The target is cytidine deaminase from the Terrabacteria group.

Target sequence: MKIDYDKIYISASQARENAYAPYSRFSVGAAVLLRDGRIVAGANVENASYPLAICAERAALTAAYGAGARKEDIAAIGVVGATDLPISPCGACRQVIAELMDADAEVILYNLKKEKKIFRVKDLLPYPFEAGVLSDER

Starting nanobody, numbered sequentially along the chain: QVQLQESGGGLVQAGGSLRLSCAASGSIKSSHVMGWYRQAPGKEREFVAAILSSGNPIYADSVKGRFTISRDNAKNTVYLQMNSLKPEDTAVYYCAVFDIVVMEVEYWGQGTQVTVSS

A model of the two together, with the target as the first chain:
């Protein structure tokens, strides 16, 4: 599948405009590209109880899973924020990406100038927490 | 349903300007993103510009700084002001509507020819 980076950027940017970020004033949008060409987008949704905030990446990935997608169906995720360099996902969001996407799937990070950095999922979080660890505790 | 009608194309010398219009009939939702694509002979259709629901524009790198997209919400019309035109801008320009709920281009216009002579 050839990835349409413009489609991802447009979708993530439109989603960012719907972010609920009254506390930080820092809006982030994300777009999950499915291998069939569909996009599932999300934006960060903050909470007065800060640990309950949901990042854009998690919003988009959980919506994709709720619509029936699984990791083999996901080609890429794009993330956009108002940063000087292409936005860097926080560690919690890197763990969500590592859980829900294939290691070789693309992560495209943008700023509002459409500058981008492209990573593979496996490049964002060394030694992530994995399900195999859980089964060792029988 | 949405129908799109482009106008404003034509022949212009390099360095010149054109203004394209795209009038949408039917209901334009706040979830719609309108934009422009183009297709040169023998090439695939490529993105040119889009205008987000907020009015914020997005441009392809090849046209940034030369083209300006704008929208008149009262008329359901999107404009593309094309300045400093180059022969490589020669193409059929298509208006497009992208619905964020469906997350794909839902409607295409019929296209308007832009020809830039050297």
């Amino acid at each position: 599948m050839k990835i349409d980076y413009d489609k991802i950027y447009i979708s993530a940017s439109q989603a960012r405009e719907n972010a609920y970020a009254p506390y930080s004033r820092f809006s982030v949008g994300a777009a999950v590209l499915l291998r069939d060409g569909r996009i599932v987008a999300g934006a960060n949704v903050e909470n007065a109880s800060y640990p309950l905030a949901i990042c854009a990446e998690r919003a988009a990935l959980t919506a994709a899973y709720g619509a029936g997608a699984r990791k083999e169906d996901i080609a890429a995720i794009g993330v956009v924020g108002a940063t000087d360099l292409p936005i860097s996902p926080c560690g919690a969001c890197r763990q969500v990406i590592a859980e829900l996407m294939d290691a070789d799937a693309e992560v495209i990070l943008y700023n509002l100038k459409k500058e981008k950095k492209i990573f593979r999922v496996k490049d964002l979080l060394p030694y992530p927490f994995e399900a195999g660890v859980l089964s060792d505790e029988r | 349903q949405v129908q799109l009608q482009e106008s404003g194309g034509g022949l212009v010398q390099a360095g010149g300007s054109l203004r394209l219009s795209c009038a949408a009939s039917g209901s334009i939702k706040s979830s719609h993103v309108m934009g422009w694509y183009r297709q040169a002979p023998g090439k695939e259709r490529e993105f040119v510009a889009a205008i987000l629901s907020s009015g914020n524009p997005i441009y392809a790198d090849s046209v940034k700084g030369r083209f300006t997209i704008s929208r008149d919400n009262a008329k359901n019309t999107v404009y593309l002001q094309m300045n400093s035109l180059k022969p490589e801008d020669t193409a059929v320009y298509y208006c497009a509507v992208f619905d964020i709920v469906v997350m794909e281009v839902e409607y295409w216009g019929q296209g308007t020819q832009v020809t830039v002579s050297s």

All structures and binding outcomes here are computed predictions, with no affinity measurements behind them.

## Design 1

Problem: What do L52P, S54I and Y59T do together in the binder's CDR2?

Solution: Predicted binding is far weaker. Originally, Leu52 packs against target Ser13, Gln14 and Glu17, Ser54 hydrogen-bonds to Glu17, and the Tyr59 backbone bonds to target Lys114. The mutant has no reliable pose, and no single mutation can be blamed. The starting nanobody remains the baseline.

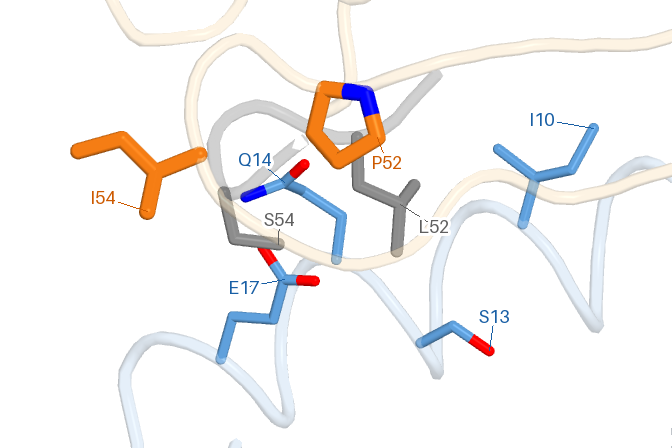
L52P and S54I are overlaid on the earlier pose near Ile10, Ser13, Gln14 and Glu17, with old side chains gray, new ones orange and target residues blue. The close-ups each come from a single predicted structure, whose polar contacts are dashed; some don't hold up in repeat predictions, and the text doesn't count them.

## Design 2

Problem: How does the binder fare with L52M, S53N and I100V?

Solution: The modelled interaction gets weaker, so the baseline stays. All three original residues touch target Gln14, Ser53 through hydrogen bonds. Disturbing them together may be the trouble, but the new pose is too uncertain to tell.

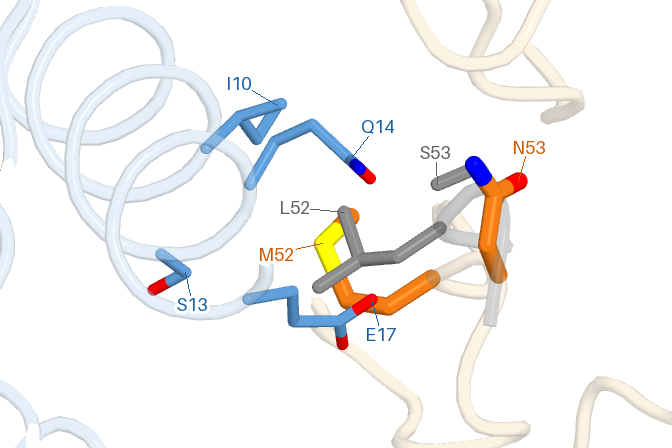
L52M and S53N are shown near target Ile10, Ser13, Gln14 and Glu17.

## Design 3

Problem: What follows from F98L in CDR3?

Solution: This is a predicted gain, and it becomes the baseline. Phe98 makes no consistent target contact, whereas Leu98 grazes target Ile10. The smaller, flexible hydrophobic side chain may fit better, though so light a touch explains little.

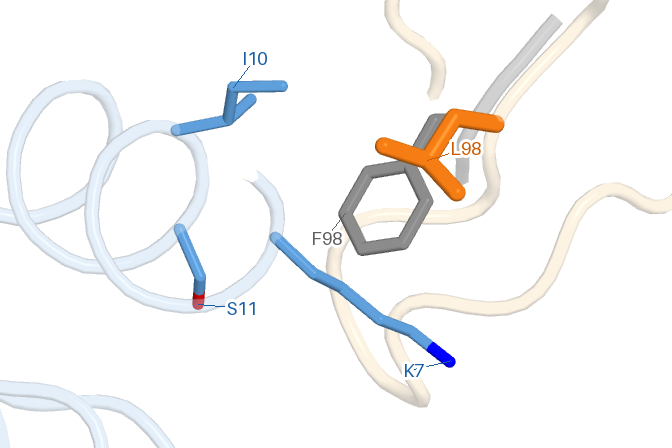
F98L is shown with target Lys7, Ile10 and Ser11.

## Design 4

Problem: What does S53T change in CDR2?

Solution: Predicted binding is stronger, and the mutation is kept. Thr53 preserves serine's backbone and side-chain hydrogen bonds to target Gln14 and also packs against it. The extra methyl group probably adds contact without sacrificing the hydroxyl.

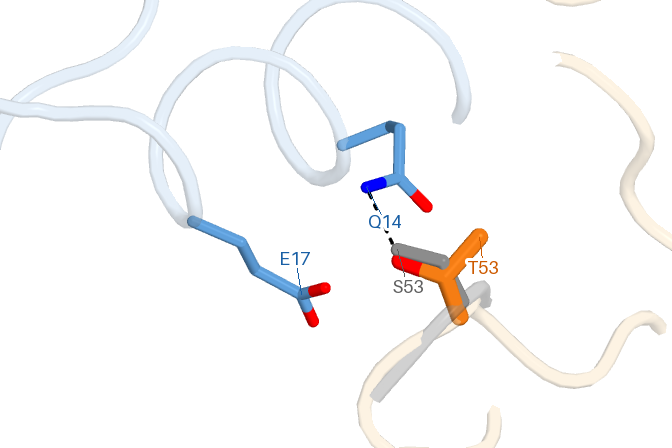
S53T is shown beside target Gln14 and Glu17.

## Design 5

Problem: What about T53P at the same position?

Solution: It is predicted to be strongly deleterious, so Thr53 stays. Proline still packs against target Gln14 but loses both kinds of hydrogen bond, and binder Ser54 loses its backbone bond to target Glu17. Proline's rigid ring and missing amide hydrogen likely disrupt this loop's backbone bonding.

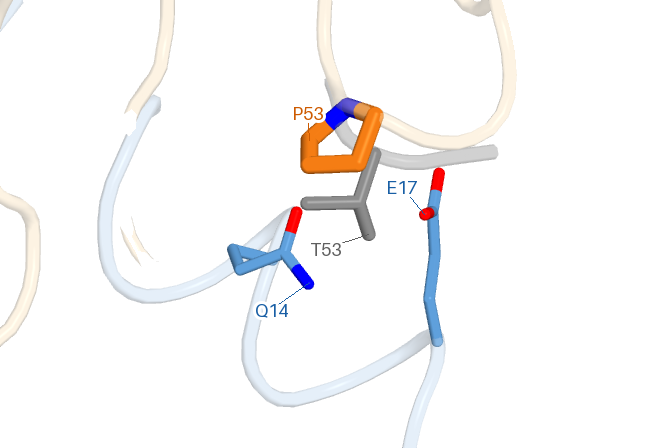
T53P is shown beside target Gln14 and Glu17.

## Design 6

Problem: How does the neighbouring CDR2 position respond to S54F?

Solution: The design is much less likely to bind, by the model, and is set aside. Phe54 keeps the backbone bond to target Glu17 but replaces serine's side-chain hydrogen bond with packing. An aromatic ring seems a poor partner for this charged residue.

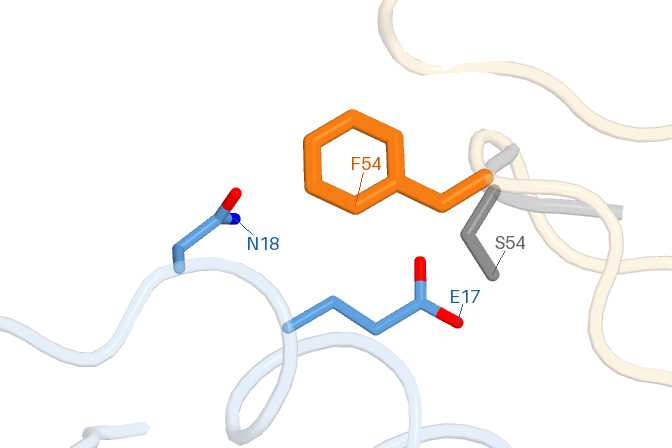
S54F is shown with target Glu17 and Asn18.

## Design 7

Problem: What happens when L52V and S54D join M103N in CDR3?

Solution: The result is a large predicted loss, leaving the baseline unchanged. No dependable pose emerges. Valine shortens a packing side chain, Asp54 could repel target Glu17, and polar asparagine replaces a methionine lying against target Lys7, Ile10, Ser11 and Ile39. Any of these might contribute.

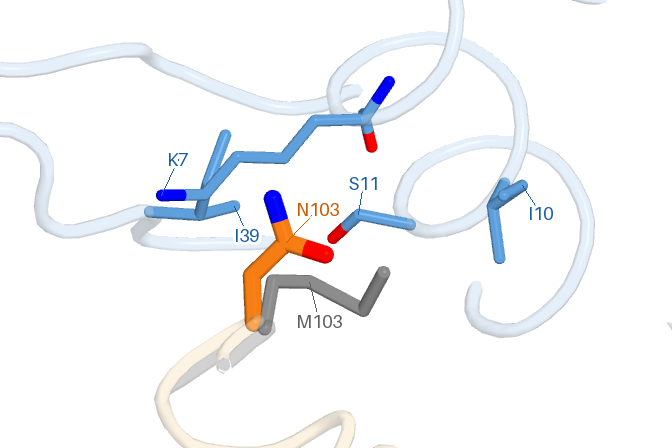
M103N is overlaid on the earlier pose near target Lys7, Ile10, Ser11 and Ile39.

## Design 8

Problem: What is the effect of S54T with E104V?

Solution: The modelled interaction gets much weaker, and neither mutation is kept. In the baseline, Ser54 bonds to target Glu17, while Glu104 in CDR3 only brushes target Lys7 and Gly37. Threonine adds branching and valine removes a charge, but without a trustworthy pose the cause is unclear.

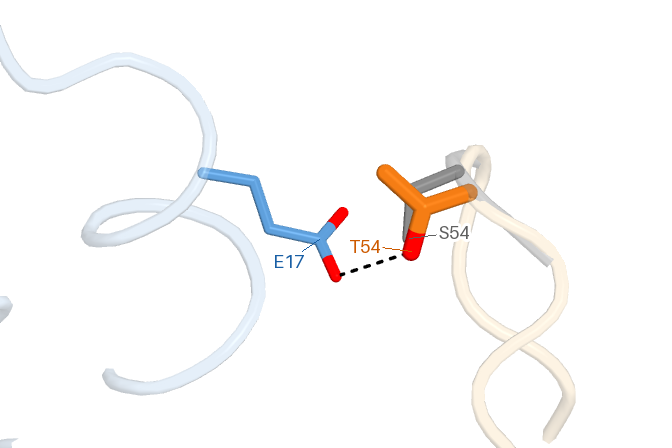
S54T is shown beside target Glu17.

## Design 9

Problem: What does V102T do in CDR3?

Solution: It is predicted to be beneficial and joins the baseline. Val102 grazes target Ile39, and the similarly shaped but polar Thr102 grazes both Ile39 and Lys7. Elsewhere, binder Thr53 gains a hydrogen bond to target Glu17, so the benefit may be indirect.

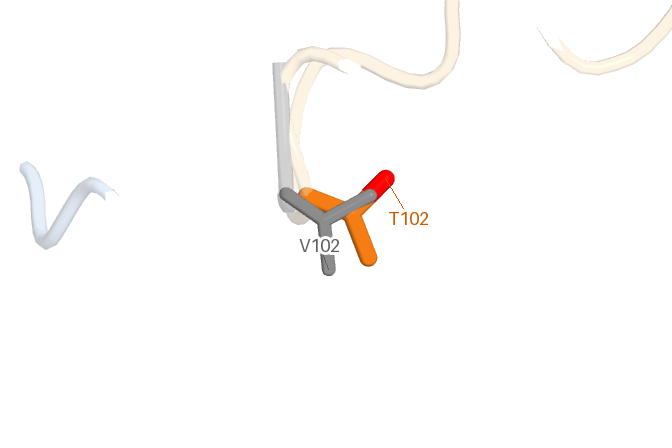
V102T is shown, with no target residue close enough to draw.

## Design 10

Problem: How do S54K, I100T and E104D perform together?

Solution: Predicted binding is stronger, and all three are carried forward. Lys54 keeps serine's backbone bond and packing with target Glu17, while its side chain now bonds to that residue's backbone. Thr100 packs against target Gln14, where Ile100 had no lasting contact in this baseline. Asp104 lacks the salt bridge that Glu104 had formed with target Lys7. A positive charge near Glu17 plausibly helps, but the credit cannot be divided.

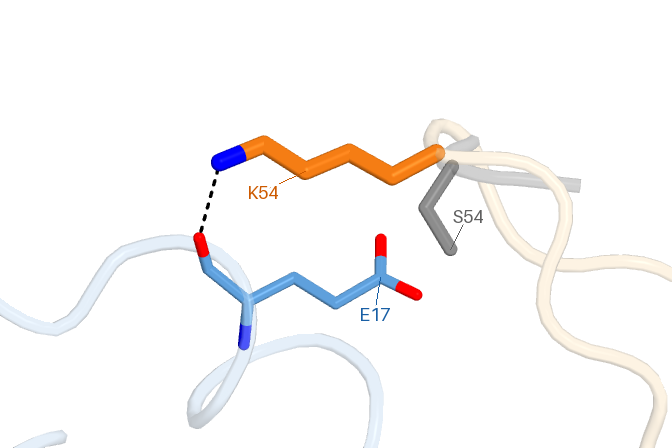
S54K is shown beside target Glu17.

## Design 11

Problem: What comes of T53M?

Solution: It is predicted to be neutral, and Thr53 is retained. Methionine loses the side-chain hydrogen bonds to target Gln14 and Glu17, but its backbone bonds to both and it still packs against Gln14. Backbone bonding plus packing therefore appears sufficient here.

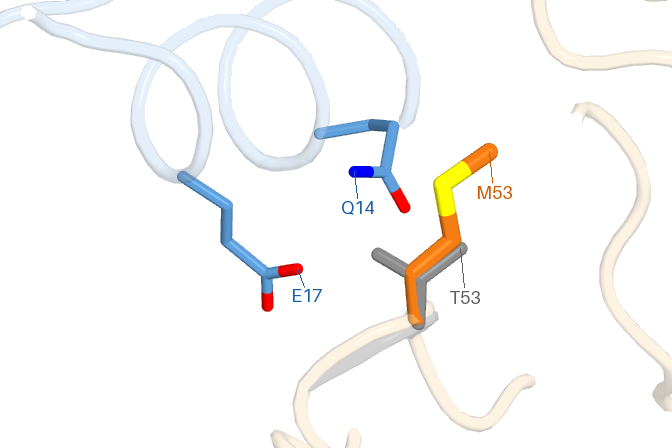
T53M is shown beside target Gln14 and Glu17.

## Design 12

Problem: What does L52W do on its own?

Solution: Predicted binding is far weaker, so Leu52 stays. Leucine lies along the target helix at Ser13, Gln14 and Glu17, whereas the tryptophan mutant cannot be placed with confidence. Its double ring is probably too bulky for this spot.

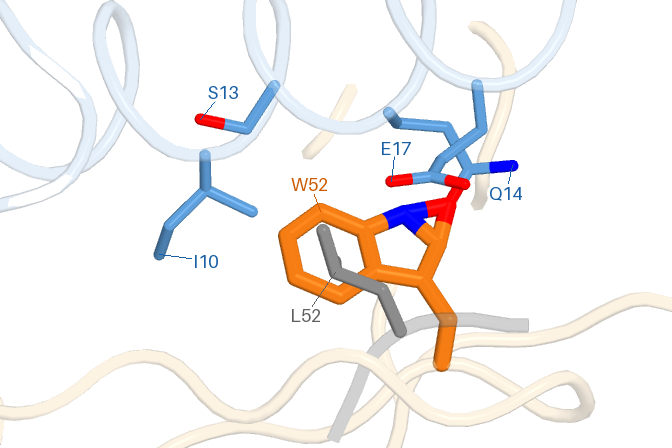
L52W is shown with target Ile10, Ser13, Gln14 and Glu17.

## Design 13

Problem: What results from K29V in CDR1 combined with M103A?

Solution: The design is more likely to bind, by the model, and becomes the baseline. Neither residue at position 29 contacts the target consistently. Ala103 keeps methionine's packing against target Lys7, Ile10 and Ser11 but no longer reaches Ile39.

Binder Val33, Ile58 and Leu98 gain packing against target Gln14, Lys114 and Ile10, respectively. Meanwhile, binder Tyr59 and Asp61 lose their bonds to Lys114, and Thr100 leaves Gln14. The smaller alanine may let the binder settle differently, though its effect is not separated from that of K29V.

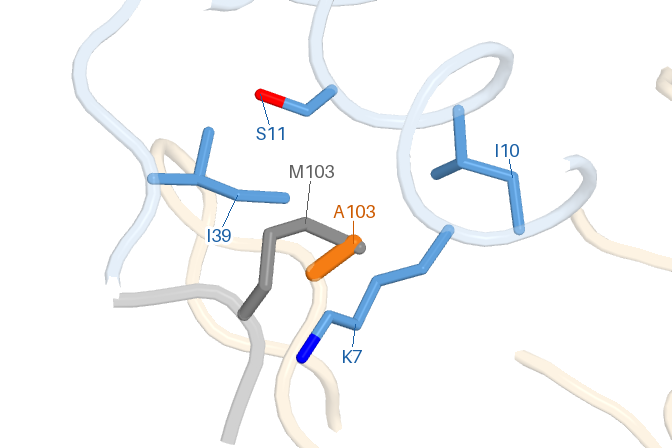
M103A is shown with target Lys7, Ile10, Ser11 and Ile39.

## Design 14

Problem: How does CDR2 respond to P57L?

Solution: Predicted binding is essentially unchanged, and the baseline holds. Neither proline nor leucine has a steady target contact. Adjacent Asn56 gains a backbone bond and packing with target Glu17, with no evident net benefit.

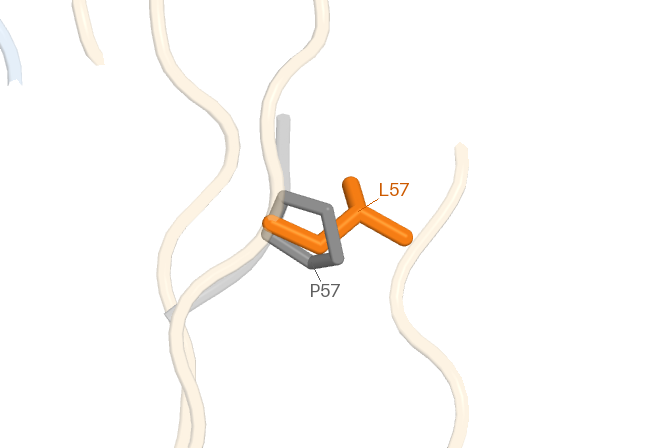
P57L is shown, with no target residue close enough to draw.

## Design 15

Problem: What do L52M and V101M do as a pair?

Solution: They bring a predicted loss and are dropped. Met52 packs against the same target residues as leucine, Ser13, Gln14 and Glu17. In CDR3, Met101 keeps valine's backbone bond to target Ser11. The contacts do not explain the decline.

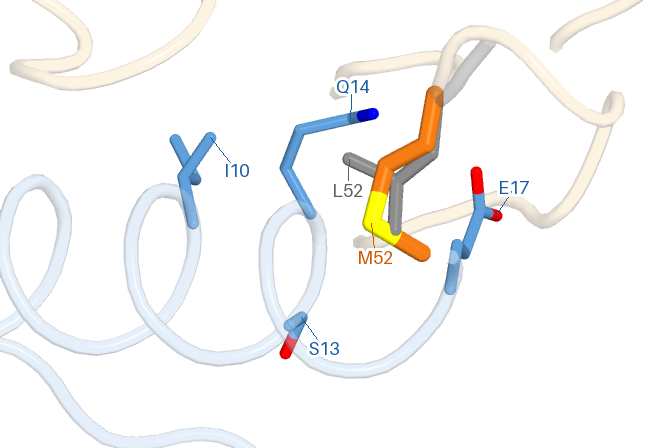
L52M is shown with target Ile10, Ser13, Gln14 and Glu17.

## Design 16

Problem: What happens with V33L, I58H and T102V, one in each CDR?

Solution: The modelled interaction gets far weaker, so the baseline stands. Leu33 packs against target Ile10 instead of Gln14. Ile58 contacts target Tyr9, Ile10 and Lys114, but His58 keeps only Tyr9. Val102 merely skims target Arg38 and Ile39, where Thr102 packed against Ile39.

Binder Tyr59 regains its bond to Lys114, and Thr100 meets target Ser11. However, binder Lys64, Leu98 and Val101 lose contact with target Lys113, Ile10 and Ser11, respectively. Poorer hydrophobic packing around Ile10 may contribute, but no mutation is isolated.

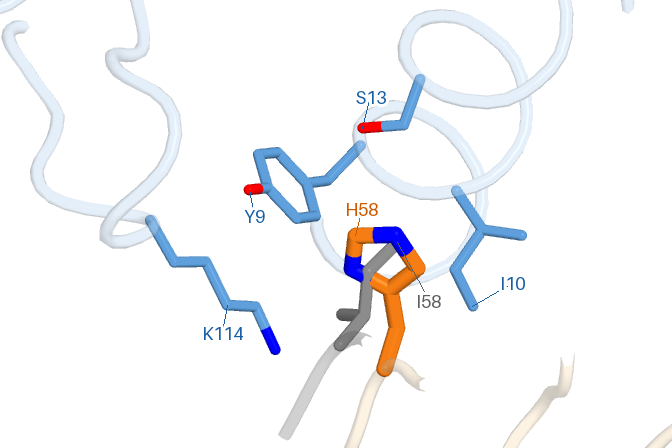
I58H is shown with target Tyr9, Ile10, Ser13 and Lys114.

## Design 17

Problem: What is the effect of A103G?

Solution: Predicted binding is weaker, and Ala103 stays. Alanine packs against target Lys7, Ile10 and Ser11, while glycine only brushes Lys7 and Ser11. Removing the methyl group probably leaves a gap and may loosen the loop.

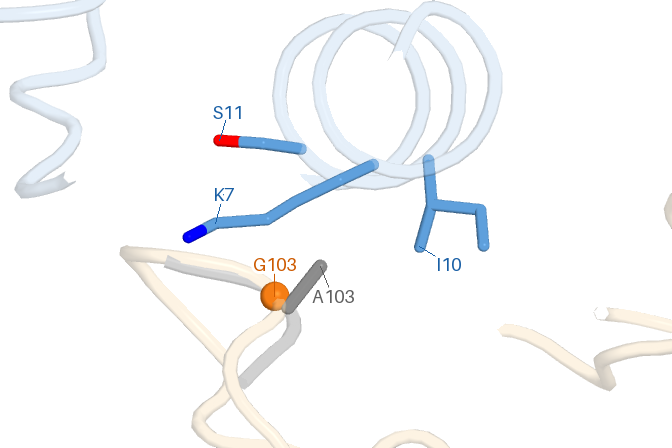
A103G is shown with target Lys7, Ile10 and Ser11.

## Design 18

Problem: And what about A103Q?

Solution: It is predicted to be deleterious and is not kept. Of alanine's target partners, Gln103 retains only Ser11. Binder Leu98, Val101 and Thr102 also lose their contacts with target Ile10, Ser11 and Ile39, respectively. A long polar side chain seems to unseat CDR3 from this partly hydrophobic patch.

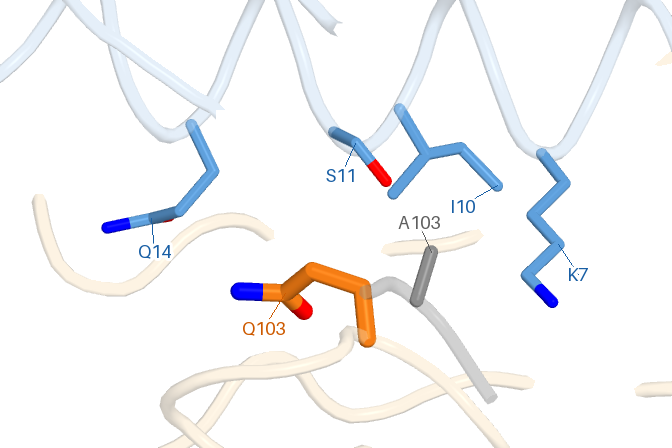
A103Q is shown with target Lys7, Ile10, Ser11 and Gln14.

## What the predictions favor

The best binder overall is Design 13, carrying K29V, S53T, S54K, F98L, I100T, V102T, M103A and E104D. Its modelled pose is confident, and its predicted binding is far stronger than the starting nanobody's.

Final sequence: QVQLQESGGGLVQAGGSLRLSCAASGSIVSSHVMGWYRQAPGKEREFVAAILTKGNPIYADSVKGRFTISRDNAKNTVYLQMNSLKPEDTAVYYCAVLDTVTADVEYWGQGTQVTVSS

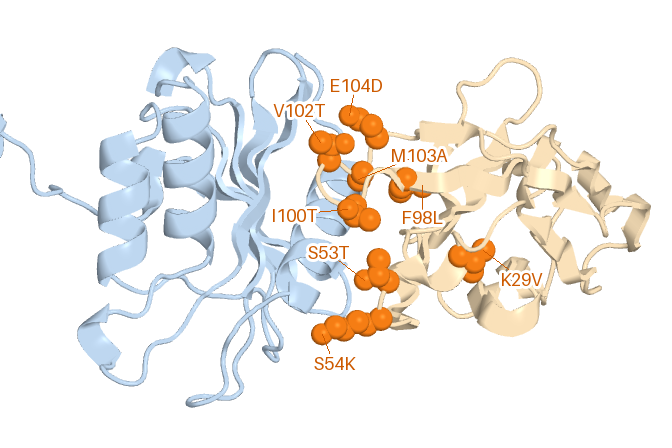
The final complex is shown with the target pale blue, the binder pale orange and the side chains that differ from the start as orange spheres.

The predictions favor a binder that covers the target helix from Asp6 to Glu17, with hydrophobic side chains around Ile10 and hydrogen bonds at Gln14 and Glu17. Binder Phe47, Ile58, Leu98 and Ala103 surround Ile10, while Val33 and Leu52 pack against Gln14.

In CDR2, the model prefers leucine at 52. Position 53 suits threonine or methionine, which combine backbone bonding with packing. Position 54 appears to suit a hydrogen-bond donor near target Glu17, such as serine or lysine, and Asn56 bonds to Glu17 too.

In CDR3, a compact nonpolar side chain is favored at 103 and threonine at 102, beside target Ile39. In the final model, the Val101 backbone bonds to target Ser11 and Asp104 forms a salt bridge with target Lys7, while framework Lys64 reaches the backbone of target Lys113.

Single mutations argue against tryptophan at 52, proline at 53, phenylalanine at 54, and glycine or glutamine at 103. Aspartate, isoleucine or threonine at 54 and histidine at 58 also call for caution, though their predicted losses come only in combination with other mutations.